# Substitutions in a two-helix minibinder against a LytR/AlgR response regulator

The target was a LytR/AlgR family response regulator protein from Bacteroidales, and the sequence used may represent a single domain. Its site spread across strands, loops and a short helical stretch, mixing basic side chains with aromatic rings, a proline and a few acidic groups.

Target sequence: MKWFELLQQPQEEIESIFVKSDYKLIQVELKNILYIEGLKDYIKIYEENSPKPILSLMSMKSIEELLPASRFIRVHRSYIVQKDKIRIIDRGRIVFGKNYIPVSDSYKQIFQDFLNKRS

Starting minibinder, 63 residues: MKEVYDRLEEIARGIHKAIMMLKELRDENAGSREIVRKLSEIIERLWAIYGEVDNLVEEVAAQ

Backbone model:
Amino acid sequence: MKWFELLQQPQEEIESIFVKSDYKLIQVELKNILYIEGLKDYIKIYEENSPKPILSLMSMKSIEELLPASRFIRVHRSYIVQKDKIRIIDRGRIVFGKNYIPVSDSYKQIFQDFLNKRS
Amino acid sequence: MKEVYDRLEEIARGIHKAIMMLKELRDENAGSREIVRKLSEIIERLWAIYGEVDNLVEEVAAQ
Repeated sequence: MKWFELLQQPQEEIESIFVKSDYKLIQVELKNILYIEGLKDYIKIYEENSPKPILSLMSMKSIEELLPASRFIRVHRSYIVQKDKIRIIDRGRIVFGKNYIPVSDSYKQIFQDFLNKRS
Repeated sequence: MKEVYDRLEEIARGIHKAIMMLKELRDENAGSREIVRKLSEIIERLWAIYGEVDNLVEEVAAQ
């Protein structure tokens, strides 16, 4: 195998991002993200097996642009979820443990299209 | 317009939090079918109200 063939490997999809949290840059592995919640000035990144979210001073638009659209879907002005982490949808709401995430009317067609491709 | 948006957003978040609290209360009372039924009705009515407020937030944001 030639060394230049190694250089062609996995440049299509990132596995982690850096977010600024508490005046530090923190590396967040995409595989660990369940969903992201938007607040007025902050986002909360909820991770699998971590009870505390990572808080970062950035917009939902900014984090959406960092995340690959192949793995993440926006379902509400205040929520982005990882597609492969969705296990239960209950009466149109996405369930992560005890947390129920609404799908807003403006995102319902996009979410339905996602479900149709996976059913 | 920003003040109205912020207030409506806070209301929507408050309703969402109230729904989560009611769901927890329902779980704590899972042994009573009547309480579960009544809480489920209330939760669904609050989800409907949440949706209306959430739509208003979107409308104000579009102005």

All structures and binding effects described here were computed, and none was measured. Each step made substitutions in the baseline, the best design up to that point, and they were carried forward only when predicted binding improved.

## 1. R33P + Y50H

The binder's Arg33 had no steady target contact, while its Tyr50 hydrogen-bonded to target His76 and lay against Pro102. Predicted binding improved, and both substitutions entered the baseline.

His50 stayed against Pro102 without the hydrogen bond, and binder Glu58 lost its salt bridge to target Arg77, so the contacts did not explain the gain. Pro33 remained off the interface but may have suited the start of helix 2, where proline is easily accommodated.

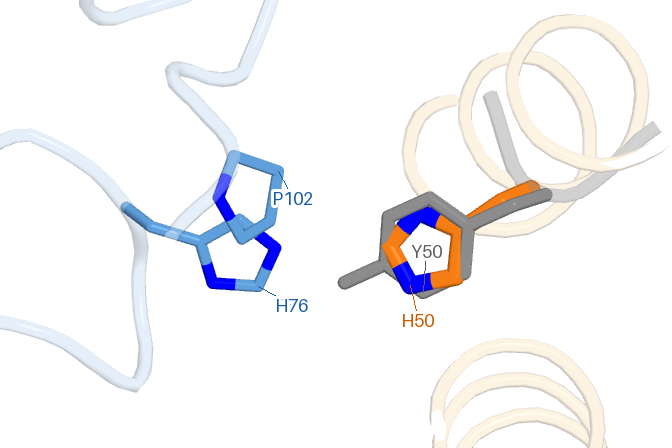
Y50H beside target His76 and Pro102, with the old side chain gray, the new one orange and target residues blue. Here and below, any dashes link polar atoms that lie close in one sampled model; a bond that most other predictions lack is treated as absent in the text.

## 2. R7K + M20L

In binder helix 1, Arg7 made no lasting target contact and Met20 rested on target Tyr100. Predicted binding was essentially unchanged, so the baseline stood.

Lys7 stayed clear of the target and Leu20 still met Tyr100, suggesting that either aliphatic side chain could serve. Binder His16 traded its contact with target Pro102 for a hydrogen bond to Tyr79, and binder Lys2 approached the like-charged target Lys40.

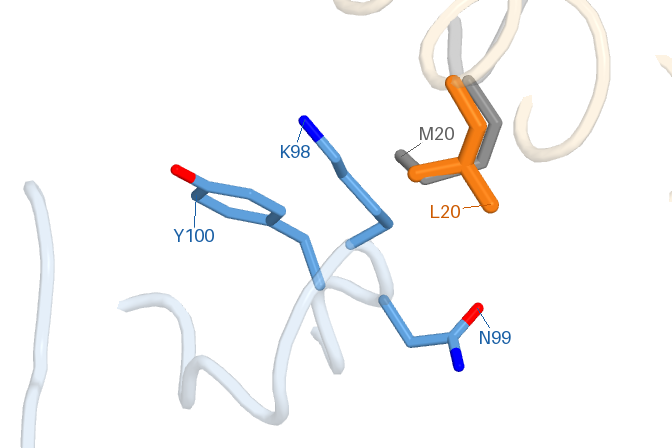
M20L near target Lys98, Asn99 and Tyr100.

## 3. H16Y + E58L

Binder His16 hydrogen-bonded to the backbone of target Tyr100 and touched Pro102; binder Glu58 hydrogen-bonded to target Ser106. The pair sharply reduced predicted binding.

No reliable binding arrangement emerged. Tyrosine may have been too long for the histidine's place, and leucine could not supply the serine's hydrogen bond, but their effects were not separable.

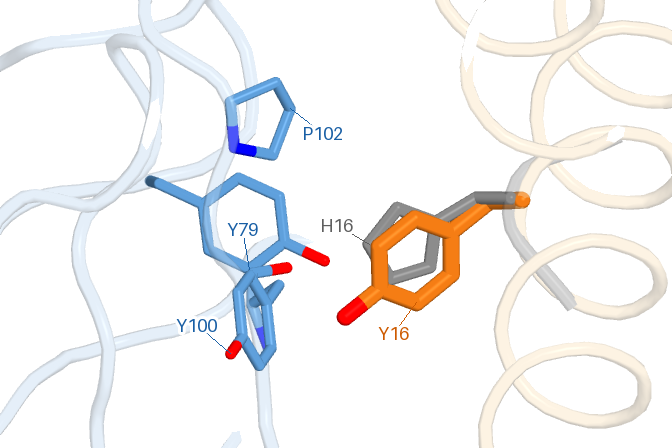
H16Y laid onto the earlier design's pose, with target Tyr79, Tyr100 and Pro102.

## 4. K23F + D54Q + V57Y

Binder Lys23 lay on target Tyr100. In helix 2, Asp54 touched and hydrogen-bonded to target His76 and paired with target Arg77, against which binder Val57 also rested. Predicted binding was greatly reduced.

The binder could not be placed with confidence. Removing a negative charge while adding a bulky ring beside Arg77 was a plausible cause.

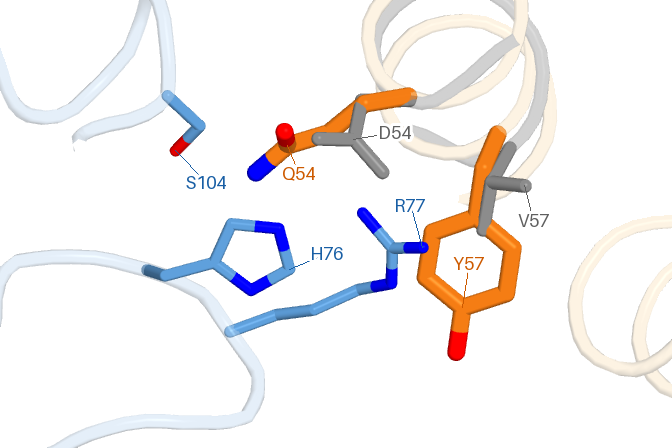
D54Q and V57Y overlaid on the earlier pose, near target His76, Arg77 and Ser104.

## 5. D6P + E58D

The binder's Asp6 formed a salt bridge with target Lys40, and its Glu58 hydrogen-bonded to target Ser106. This step reduced predicted binding.

Pro6 made no steady contact, whereas Asp58 kept Ser106 and gained a salt bridge to target Arg77. Proline lacks a backbone amide hydrogen, so it may have disturbed helix 1 enough to outweigh that gain.

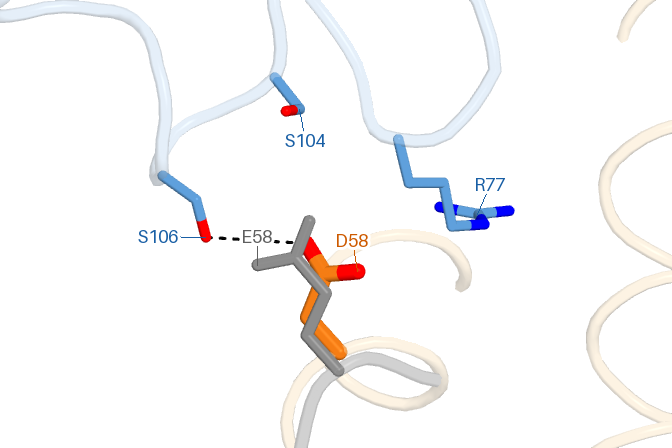
E58D with target Arg77, Ser104 and Ser106.

## 6. E9L + V57F

Binder Glu9 and Val57 met target Arg77 from different helices, through a salt bridge and side-chain packing respectively. A large reduction in predicted binding followed.

The modelled complex was too uncertain to assign contacts. As in step 4, an acid had been removed and an aromatic ring added beside Arg77, which probably left the arginine crowded and less well compensated.

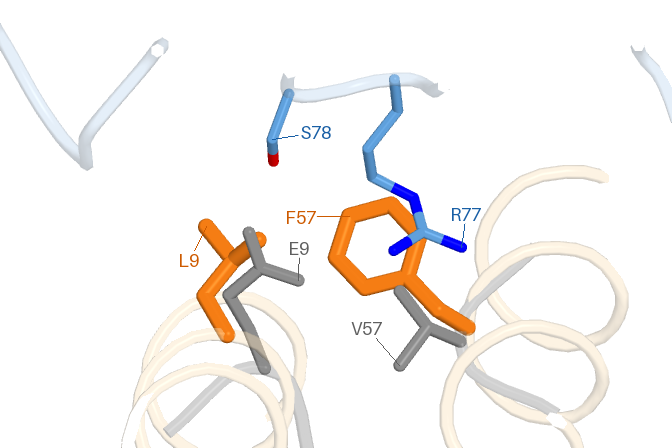
E9L and V57F beside target Arg77 and Ser78.

## 7. E9K + K23M

Along binder helix 1, Glu9 paired with target Arg77 and Lys23 leaned on target Tyr100. Predicted binding was strongly reduced.

There was no dependable pose to inspect. Charge reversal was the likelier cause, since Lys9 would face a positive arginine, while methionine retained much of lysine's nonpolar reach.

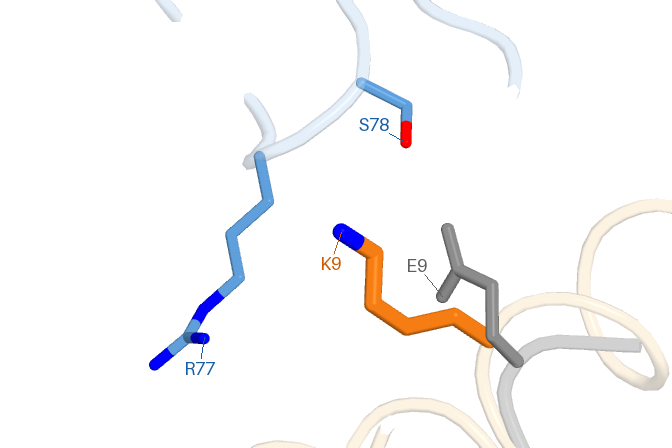
E9K beside target Arg77 and Ser78.

## 8. R13Y + E44W

Binder Arg13 paired with target Glu37, hydrogen-bonded to the Gly38 backbone and to Ser78, and lay against Leu39. Binder Glu44 bridged target Arg91 and Arg93. Replacing both reduced predicted binding severely.

The binder found no convincing placement. Aromatic rings could reproduce neither set of charge pairings, and either loss might have been responsible.

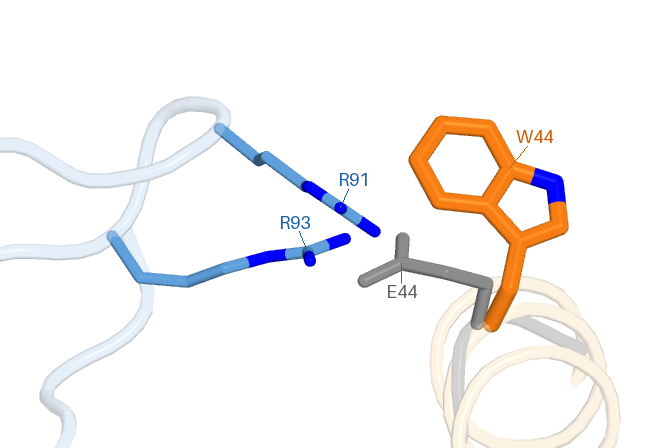
E44W superimposed on the earlier pose, with target Arg91 and Arg93.

## 9. D6P + E9A

The binder's Asp6 and Glu9 formed salt bridges with target Lys40 and Arg77, respectively. Predicted binding was reduced.

Pro6 had no lasting partner, and Ala9 only grazed Arg77. Binder Arg13 also lost its links to target Glu37 and Gly38, suggesting that disturbing the start of helix 1 affected the next turn.

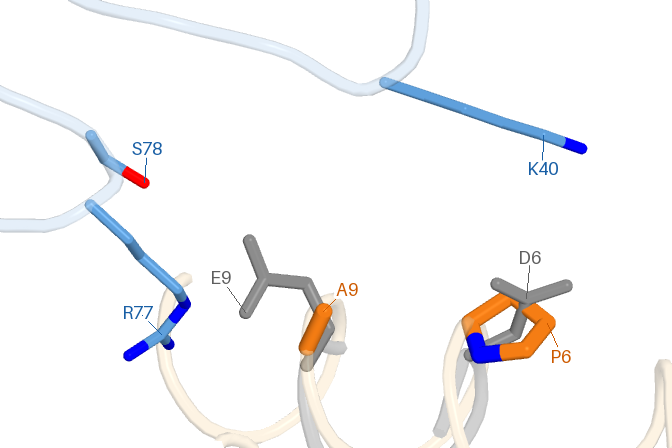
E9A and D6P near target Lys40, Arg77 and Ser78.

## 10. A12G + R13L

Binder Ala12 just brushed target Arg77, while its neighbour Arg13 engaged target Glu37, Gly38, Leu39 and Ser78. The result was much reduced predicted binding.

No trustworthy pose was obtained. Leucine offered none of arginine's polar interactions, and glycine may also have loosened the helix.

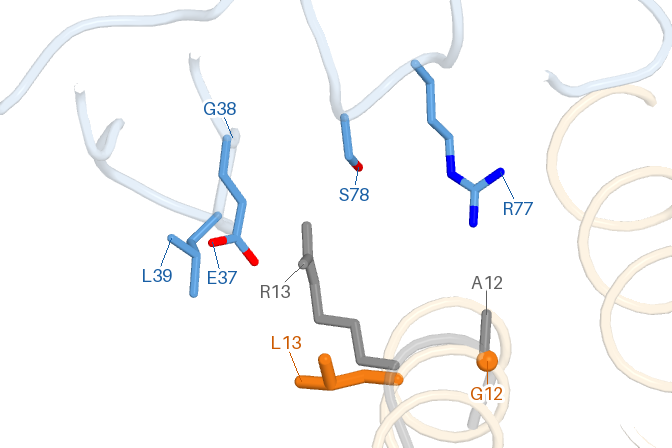
R13L and A12G laid onto the earlier pose, with target Glu37, Gly38, Leu39, Arg77 and Ser78.

## 11. D6N + W47F

Binder Asp6 paired with target Lys40, and Trp47 in helix 2 spanned target Arg93, Tyr100 and Pro102. These substitutions greatly reduced predicted binding.

Asn6 scarcely reached Lys40, and Phe47 kept Arg93 and Tyr100 but missed Pro102. Binder His16 also left that proline as helix 1 contacts rearranged around Tyr100. The smaller ring probably covered this patch less well, although it was not tested alone.

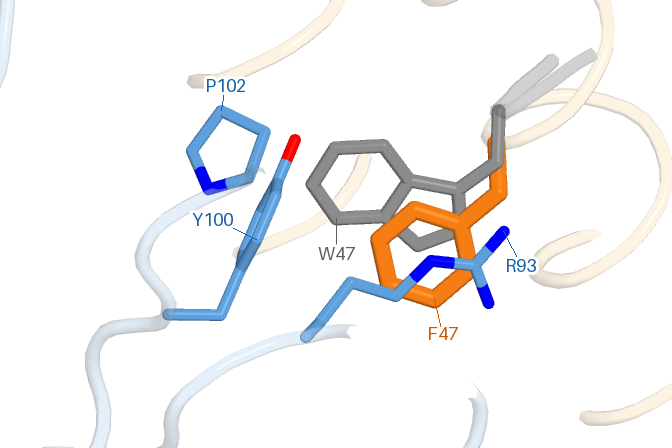
W47F against target Arg93, Tyr100 and Pro102.

## 12. H16N + V57I

The binder's His16 engaged the target's Tyr100 backbone and Pro102, and its Val57 touched target Arg77. Predicted binding was sharply reduced.

Ile57 preserved its contact, but Asn16 only skimmed target Tyr79. Binder Arg13 lost target Glu37 and Gly38, and binder Met20 lost Tyr100. Asparagine may have been too short to hold helix 1 in place.

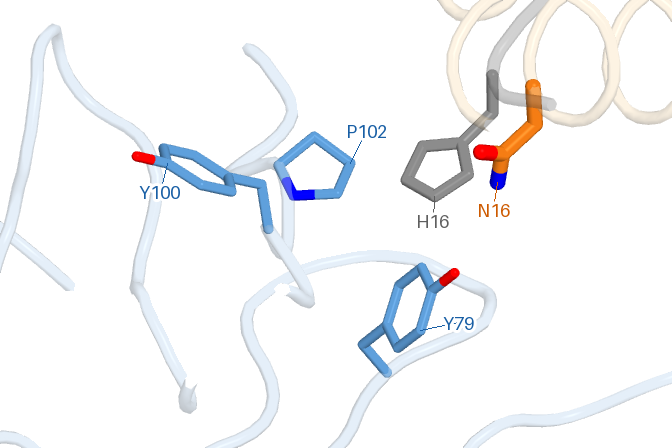
H16N among target Tyr79, Tyr100 and Pro102.

## 13. R13Y + D54I

Binder Arg13 held the polar network around target Glu37, while binder Asp54 engaged target His76 and Arg77. Predicted binding was reduced by a wide margin.

The binder's position became uncertain, plausibly because each helix had exchanged a charged, hydrogen-bonding side chain for an uncharged one.

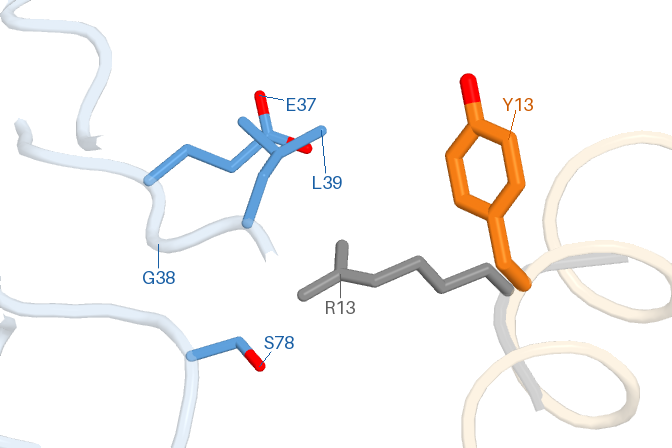
R13Y overlaid on the earlier pose, with target Glu37, Gly38, Leu39 and Ser78.

## 14. H16L + H50L + V57I

Both binder histidines touched target Pro102, with His16 also bonding to the target's Tyr100 backbone; binder Val57 rested on target Arg77. Together the substitutions strongly reduced predicted binding.

Leu16 made only glancing contact with target Tyr79, Leu50 had no steady partner, and Ile57 stayed on Arg77. Binder Arg13 lost target Glu37, Gly38 and Leu39. The resemblance to step 12 suggested that His16 helped position Arg13.

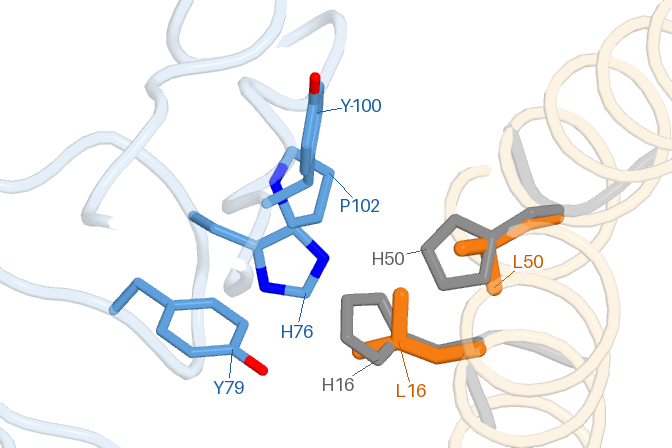
H16L and H50L with target His76, Tyr79, Tyr100 and Pro102.

## 15. R26Y + I35L

Neither Arg26 in binder helix 1 nor Ile35 in helix 2 touched the target consistently. Predicted binding improved, making this the new baseline.

The replacements also stayed off the interface, though binder Met20 now reached target Asn99. A subtle adjustment between the helices was possible, but the contacts gave no direct explanation.

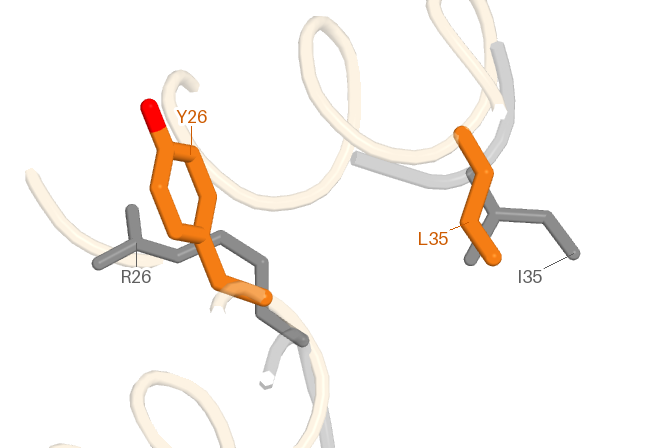
R26Y and I35L, with no target residue close enough to be drawn.

## 16. M20F + E44K

Binder Met20 lay across target Asn99 and Tyr100, and binder Glu44 paired with target Arg91 and Arg93. This step brought a large reduction in predicted binding.

Phe20 met target Lys98 instead, Lys44 had no stable contact, and binder His16 gained contacts with target Tyr79. A positive charge facing the arginines was probably unfavorable, and the rigid ring may have added to the cost.

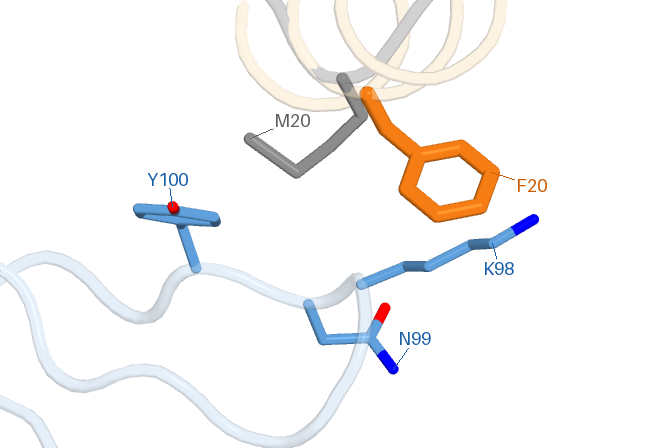
M20F near target Lys98, Asn99 and Tyr100.

## 17. Y5E + D54A

Binder Tyr5 lightly touched target Arg77, while binder Asp54 paired with that arginine and hydrogen-bonded to target His76. Predicted binding was heavily reduced.

The pose shifted. Glu5 formed a salt bridge to Arg77, Ala54 kept only packing against His76, and binder Arg13 lost target Glu37 and Gly38. An acid placed elsewhere apparently could not replace Asp54.

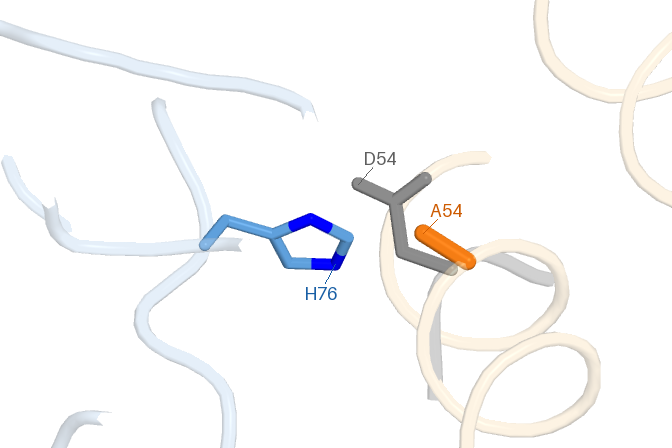
D54A beside target His76, with the old binder laid onto the new pose.

## 18. D6N + K23Y + Y26R

In binder helix 1, Asp6 paired with target Lys40, Lys23 lay on target Tyr100, and Tyr26 had no steady contact. Predicted binding improved, and all three substitutions were kept.

Tyr23 packed against Tyr100, the restored Arg26 grazed it, and Asn6 made no lasting contact. Binder Asn55 stopped packing against target Asp105 but still hydrogen-bonded to it. Aromatic packing by Tyr23 may have helped, though it was not isolated. The Lys40 salt bridge appeared dispensable, which pointed to W47F as the main liability in step 11.

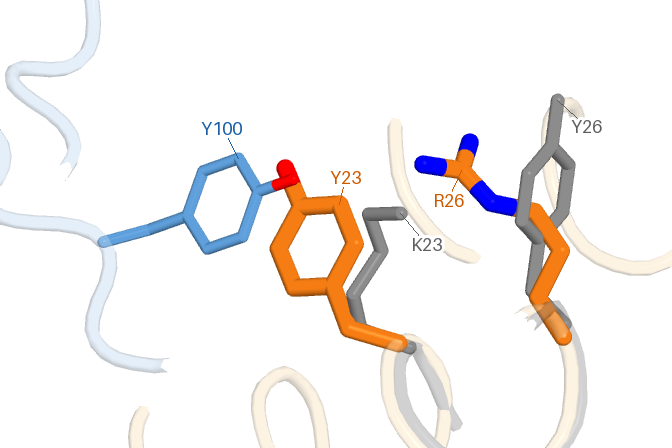
K23Y and Y26R beside target Tyr100.

## The final design and what the target favored

Step 18 gave the best design overall, with predicted binding greatly improved over the start and a confidently modelled interface. Its net substitutions were D6N + K23Y + R33P + I35L + Y50H.

Final sequence: MKEVYNRLEEIARGIHKAIMMLYELRDENAGSPELVRKLSEIIERLWAIHGEVDNLVEEVAAQ

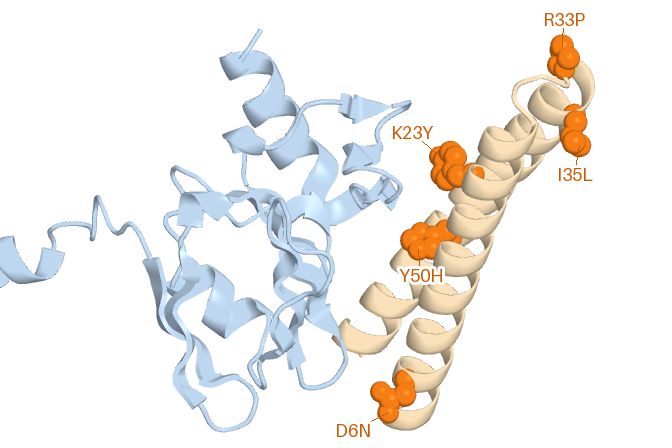
The final complex, with the target pale blue, the binder pale orange and side chains that differ from the start as orange spheres.

The predictions favored well-placed acids facing the target's arginines: binder Glu9 and Asp54 at target Arg77, with Asp54 also bonding to target His76, and binder Glu44 at target Arg91 and Arg93. They also favored binder Arg13 against target Glu37 and Gly38, and binder His16 at the target's Tyr100 backbone. Every variant replacing one of these had reduced predicted binding, though always alongside other substitutions.

Over target Tyr100 and Pro102, the preferred binder surface combined broad Trp47, an aliphatic residue at position 20, Tyr23 and His50. Compact Val57 sat against target Arg77, while binder Asn55 and Glu58 supplied hydrogen bonds to target Asp105 and Ser106. Binder position 6 did not need a charge.

The modelled results argued against lysine at binder positions 9 and 44, aromatic bulk at 57, a smaller ring at 47, proline at 6, and trading the charged or hydrogen-bonding anchors for hydrophobic side chains.